The target was a Holliday junction resolvase from Pseudoalteromonas sp., a type of enzyme that cuts four-way DNA junctions. Its site was a largely helical stretch, acidic at one end and more hydrophobic toward the other, with loops nearby.

Target sequence: MKNGRNKGNSYERKLAKEFREMGFSDCKTSRYESKMLDDMKVDLTNTGFFNIQAKAVERLSPTYHEIIKSMPKDSNYNVIFHKKNHKGEVVVMSKDDFYEIVEMLINLDILKTK

Starting antibody Fv, heavy and light chains: VH: EVQLQQSGPVLVKPGASVKISCKASGYTHLGPIAHWVRQSNGKSLEWIGRINLWLGVTSYKHNFKDKASLTVDKSSSTAYMELHSLTSEDSAVYYCARLFGEYWGQGTTLTVSS VL: QAVVTQESALTTSPGETVTLTCRSSTGALTEDSLVNWVQEKPDHLFTGLIAGISYRLPGVPARFSGSLIGDKAALTITGAQTEDEAIYFCALWYQRQWVFGGGTKLTVL

Predicted starting complex, target first:
Amino acid sequence: MKNGRNKGNSYERKLAKEFREMGFSDCKTSRYESKMLDDMKVDLTNTGFFNIQAKAVERLSPTYHEIIKSMPKDSNYNVIFHKKNHKGEVVVMSKDDFYEIVEMLINLDILKTK
Amino acid sequence: EVQLQQSGPVLVKPGASVKISCKASGYTHLGPIAHWVRQSNGKSLEWIGRINLWLGVTSYKHNFKDKASLTVDKSSSTAYMELHSLTSEDSAVYYCARLFGEYWGQGTTLTVSS
Amino acid sequence: QAVVTQESALTTSPGETVTLTCRSSTGALTEDSLVNWVQEKPDHLFTGLIAGISYRLPGVPARFSGSLIGDKAALTITGAQTEDEAIYFCALWYQRQWVFGGGTKLTVL
């Protein structure tokens, strides 16, 4: 708690491990893989079509909207993983990106509408 | 039956702009994303971009980001594509498509001739 | 730049089985690839057939099927009919963009 950088670094490593356990075997934190990726404000590497920023803070500054806007404007879906002590973890993405993914799942008949 | 009705054929001079419409009719559960595609010389298909008709959020293929502007009239759920600074190379049939390419409009023929 | 490659033309006869293929320069297509098949008939009538590798869209005749053959997506018409004479495009959803093949002209004689 006193060391917000160490708490953030630990959360990034936990998420990278969770992604590896889902089959993203090359997933690592950006600071250990590439200075360029770290400079692009994407905290994990090799996470498929997601760009991930991890936040382990009680009060988010900048806001979710500001963070999403600052993330890469590339071919990936920008996602924030946000953890608060005693309040759990949430995943935040733009509403447009979420709806595009929903349409993909409907089109593939994975998500059924009727 | 779902139909995507596009505006009629257009003949314009080089340097002009044109605005093409696309509106769904019939019983529709199409979701919010409309894609735009062009077909040149009767064969080659190129993806131009897409718009979320509920949110107005756009995404473009790089070579079209200065050529095309996608908009929506939310009250009528009508998608629009404006094409700028037209040249003879922009002569093509332009299509809207919904639900990830399940439904296609009838096409709008654009002829750019001096 | 991703390139999607299809046969330029194929000829078949009514009642025969014909298979069209779709290959990507981005690597082997897999069961998780987002590859769609679209039919173009005269005049500019586009109809979706297959979503993903093998999901036949609602209303599409059962003679149309999608599959993976090796590293390629395939559209098979089992018992081709004269009305199946058309141009068939495959499209790959890659890096949040549709990349189209050049289309296969199917002639049914």

Residues are numbered sequentially along each chain, not by an antibody scheme. All structures and binding outcomes here were predicted, with no experiment behind them. A script chose each round's mutations and applied them to the baseline, the best design so far.

## Round 1: heavy Phe100

Mutating heavy Phe100 to Val yielded a binder predicted to grip the target less firmly than the baseline. In CDR-H3, the ring had rested against target Glu103, Met104 and Asn107. The variant could not be placed reliably, but valine was probably too short to cover that surface.

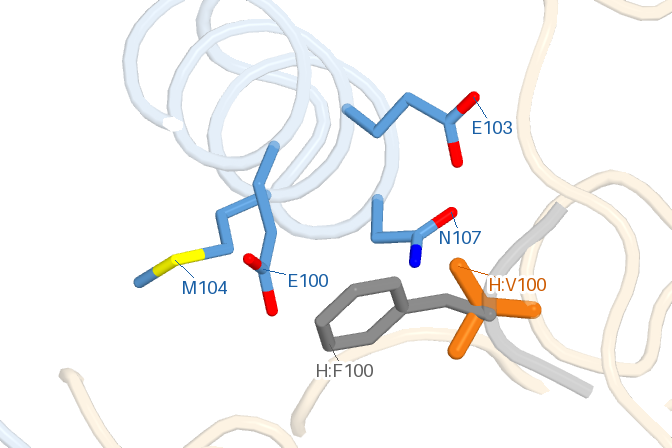
Heavy Phe100 to Val, with the old side chain gray, the new one orange, and target Glu100, Glu103, Met104 and Asn107 blue. The close-ups each come from a single predicted structure, whose polar contacts are dashed; a bond that most other predictions lack is treated as absent in the text.

## Round 2: heavy Leu55, light Gly52

After heavy Leu55 to Ile and light Gly52 to Pro, predicted affinity was lower. The CDR-H2 leucine had lain against target Lys95 and Asp96, while the CDR-L2 glycine had grazed target Leu108. No dependable complex emerged, so either isoleucine's different branching or proline's rigid backbone could have been responsible.

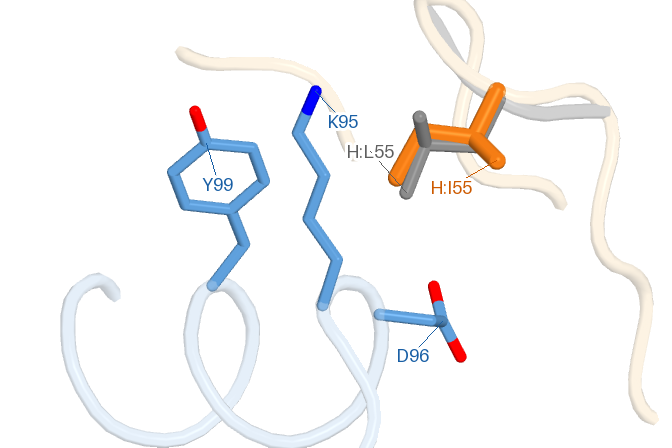
Heavy Leu55 to Ile, with target Lys95, Asp96 and Tyr99.

## Round 3: heavy Tyr27, light Ala51

Heavy Tyr27 to Leu with light Ala51 to Phe was predicted to be roughly affinity-neutral. Heavy position 27, in CDR-H1, had no lasting target contact either way, and the light framework position met target Asn107 with either side chain. The added ring found no new partner, and the baseline stayed.

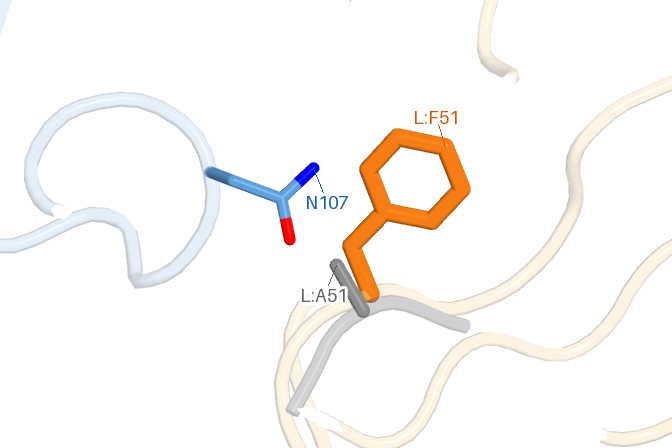
Light Ala51 to Phe, with target Asn107.

## Round 4: heavy Leu55

Heavy Leu55 to Phe loosened the predicted grip. The ring kept target Lys95 but traded Asp96 for Tyr99, while heavy Pro32 lost its own contact with that tyrosine. The bulkier residue may have disturbed its neighbors' fit, and leucine was retained.

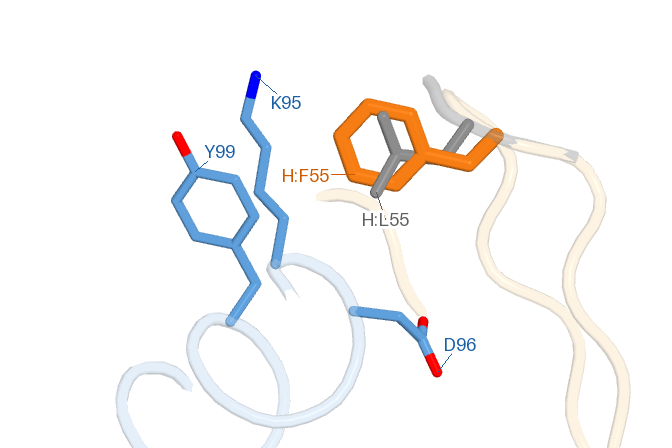
Heavy Leu55 to Phe, with target Lys95, Asp96 and Tyr99.

## Round 5: heavy Arg50

After heavy Arg50 to Asn, computed affinity fell below the baseline's. This CDR-H2 arginine had formed salt bridges with target Asp96 and Glu100, a helical turn apart. Short, neutral asparagine only brushed Glu100, suggesting that this acidic patch called for both reach and positive charge.

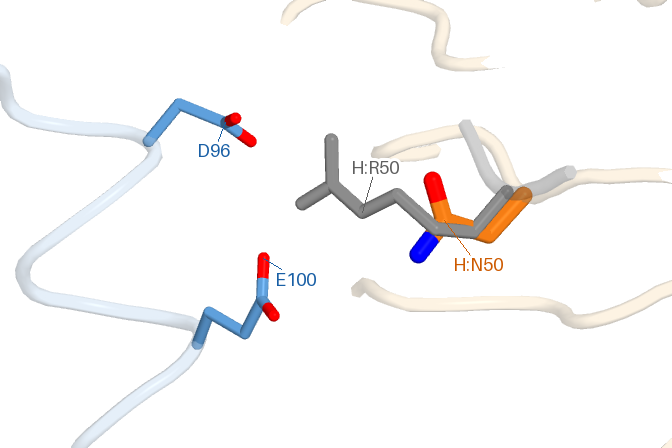
Heavy Arg50 to Asn, with target Asp96 and Glu100.

## Round 6: heavy Leu99, light Asp32

Heavy Leu99 to Arg with light Asp32 to Phe was predicted to enhance affinity, and both entered the baseline. In CDR-H3, leucine's backbone hydrogen bond to target Asn107 gave way to glancing arginine contacts with Glu103, Ile106 and Thr113. In CDR-L1, where aspartate had lacked a steady partner, phenylalanine settled against target Ile110.

The new hydrophobic contact may have helped, as may a more positive binder facing an acidic site. Neither mutation was tested alone.

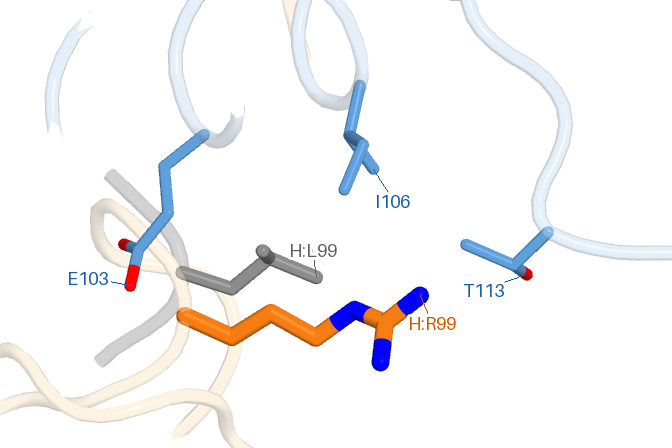
Heavy Leu99 to Arg, with target Glu103, Ile106 and Thr113.

## Round 7: heavy Ile33 and Leu55

Heavy Ile33 to Leu with heavy Leu55 to Phe gave a binder expected to grip far less firmly, and both were dropped. The CDR-H1 isoleucine had touched target Glu100 and Glu103, with a backbone hydrogen bond to the latter, while the leucine had covered target Lys95 and Asp96. The new contacts were uncertain. Heavy Phe55 had already hurt alone, but heavy Leu33's share could not be separated.

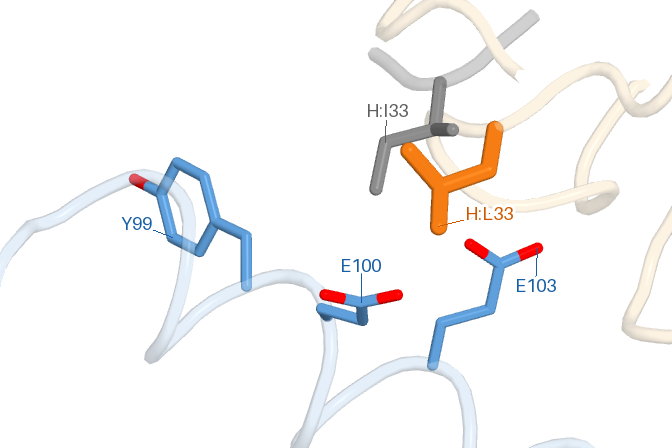
Heavy Ile33 to Leu, with target Tyr99, Glu100 and Glu103.

## Round 8: heavy Arg50, light Phe32

After heavy Arg50 to His and light Phe32 to Met, predicted affinity was far lower than the baseline's. There was no trustworthy structure to inspect. Histidine, shorter and mostly uncharged, probably could not sustain the salt bridges to target Asp96 and Glu100, echoing round 5. Removing the ring from target Ile110 may have added to the cost.

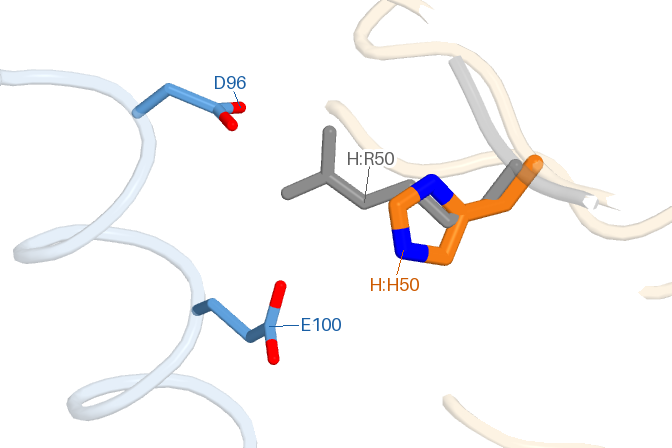
Heavy Arg50 to His, with target Asp96 and Glu100.

## Round 9: heavy Ile33

Heavy Ile33 to Phe was an affinity-enhancing change in the modelled complex and joined the baseline. The ring kept contact with target Glu100 and Glu103 and also reached Tyr99, although the backbone hydrogen bond to Glu103 disappeared. Broader packing against an aromatic partner apparently outweighed that loss in this setting.

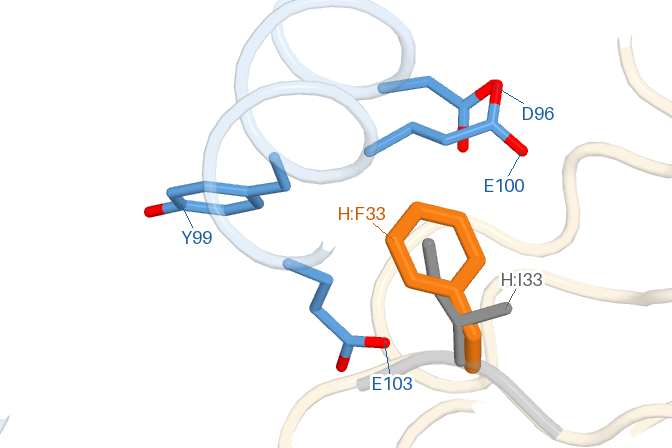
Heavy Ile33 to Phe, with target Asp96, Tyr99, Glu100 and Glu103.

## Round 10: heavy Leu55, light Arg96

Heavy Leu55 to Asn with light Arg96 to Leu produced a far weaker predicted grip, and neither was kept. The CDR-L3 arginine had lain against target Ser75 and Tyr77, hydrogen-bonded to the Asn76 backbone, and formed salt bridges with Asp97 and Glu100. A leucine side chain could supply none of those polar bonds.

Asparagine may also have fitted less well against target Lys95 and Asp96. With paired mutations and no reliable placement, the blame stayed unresolved.

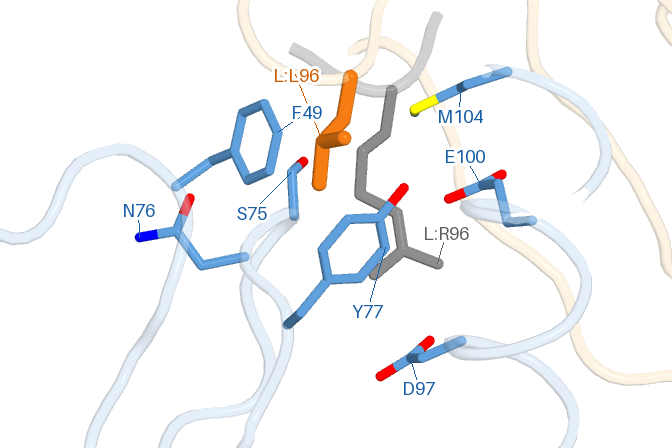
Light Arg96 to Leu, with target residues including Ser75, Asn76, Tyr77, Asp97 and Glu100.

## Round 11: light Thr30 and Tyr55

After light Thr30 to Gly and light Tyr55 to Arg, predicted affinity was higher, and both were carried forward. Position 30, in CDR-L1, had no steady contact before or after. In CDR-L2, arginine preserved tyrosine's contact with target Asp109, now offering a complementary charge, and added a hydrogen bond to the target's Ile106 backbone.

Nearby, target Asn107 lost its contact with light Ala51 but gained hydrogen bonds with light Asn36 and the backbone of light Gly52. This network plausibly explained the gain, though the new glycine could have contributed indirectly.

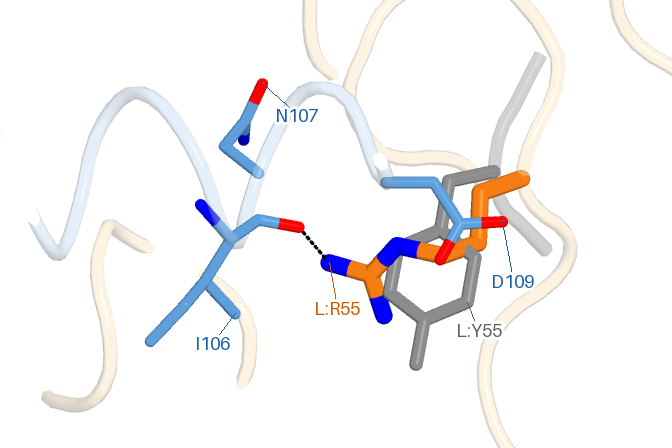
Light Tyr55 to Arg, with target Ile106, Asn107 and Asp109.

## Round 12: light Gly52

Light Gly52 to Asp was predicted to be strongly affinity-reducing and was discarded. Aspartate pressed against target Asn107 and Leu108, but the backbone hydrogen bond to Asn107 vanished, as did the bond from light Asn36. Light Arg55 also lost target Asp109, and heavy Pro32 lost target Tyr99, although heavy Phe100 gained target Glu103. The side chain probably crowded a close fit while bringing negative charge to an acidic site.

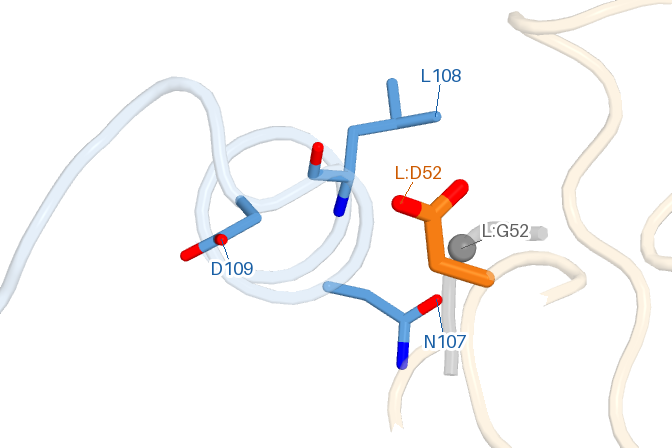
Light Gly52 to Asp, with target Asn107, Leu108 and Asp109.

## Round 13: light Trp93

Light Trp93 to Phe yielded a binder predicted to grip about as firmly as the baseline. Either ring at this CDR-L3 position leaned on target Glu100 and Met104, so the smaller aromatic seemed sufficient. Tryptophan stayed.

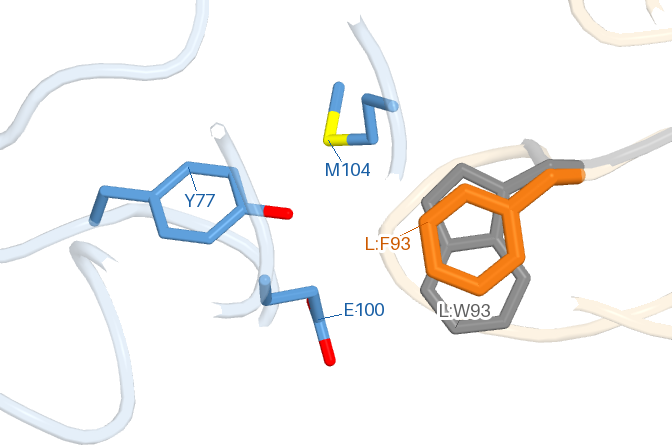
Light Trp93 to Phe, with target Tyr77, Glu100 and Met104.

## Round 14: heavy Phe33

After heavy Phe33 to Ile, a reversal of round 9, computed affinity was about the same. Isoleucine kept target Glu100 and Glu103 but lost Tyr99, while heavy Phe100 picked up target Glu103. That contact, or the light-chain mutations adopted since, may have made the ring less important. Phenylalanine remained in the baseline.

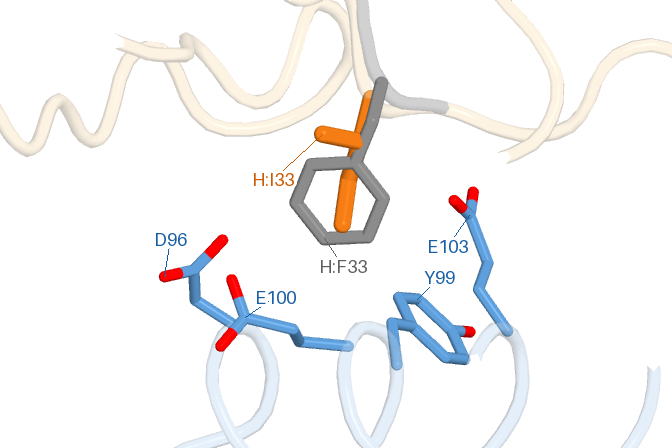
Heavy Phe33 to Ile, with target Asp96, Tyr99, Glu100 and Glu103.

## Round 15: light Glu31

Light Glu31 to Asp was essentially affinity-neutral in the prediction and was not adopted. Both CDR-L1 side chains merely skimmed target Leu108, so shortening the residue while keeping its charge probably had little to disturb.

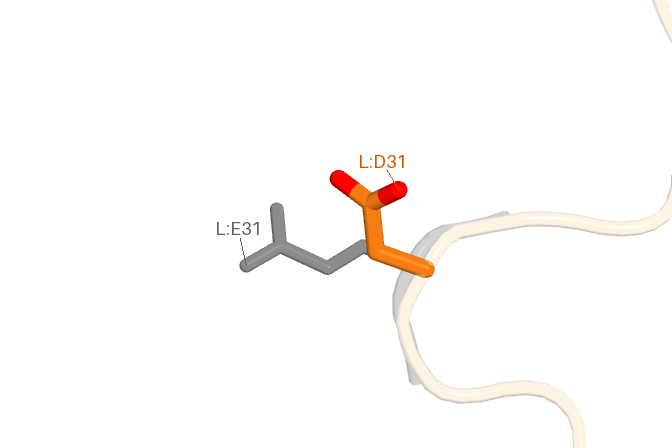
Light Glu31 to Asp, with no target residue close enough to draw.

## What the predictions favored

The best design came from round 11 and was predicted to bind far better than the start. It carried heavy Ile33 to Phe and Leu99 to Arg, plus light Thr30 to Gly, Asp32 to Phe and Tyr55 to Arg.

Final sequences: VH: EVQLQQSGPVLVKPGASVKISCKASGYTHLGPFAHWVRQSNGKSLEWIGRINLWLGVTSYKHNFKDKASLTVDKSSSTAYMELHSLTSEDSAVYYCARRFGEYWGQGTTLTVSS VL: QAVVTQESALTTSPGETVTLTCRSSTGALGEFSLVNWVQEKPDHLFTGLIAGISRRLPGVPARFSGSLIGDKAALTITGAQTEDEAIYFCALWYQRQWVFGGGTKLTVL

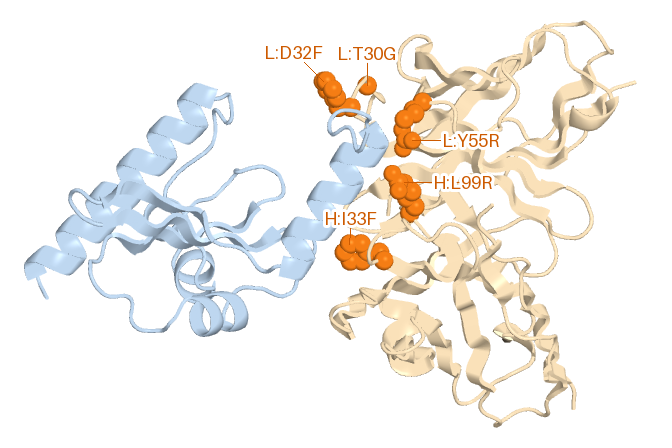
The final complex, with the target pale blue, the binder pale orange and side chains that differ from the start as orange spheres.

The predictions favored long, positive side chains facing target Asp96, Asp97 and Glu100, supplied by heavy Arg50 and light Arg96. Around them, they favored fitted hydrophobic packing: heavy Leu55 against target Lys95 and Asp96, and aromatic heavy Phe100 against target Met104 and Asn107. Light position 93 accepted Trp or Phe, while Phe's advantage over Ile at heavy position 33 depended on the surrounding design.

At the helix's far end, the favored arrangement had light Asn36 and Gly52 hydrogen-bonding to target Asn107, light Arg55 reaching target Ile106 and Asp109, and light Phe32 covering target Ile110. The last two were supported only by paired mutations, as was the importance of light Arg96.

The predictions argued against removing the salt-bridging arginines, shrinking heavy Phe100, enlarging heavy Leu55, or replacing light Gly52 with a larger residue, particularly an acidic one.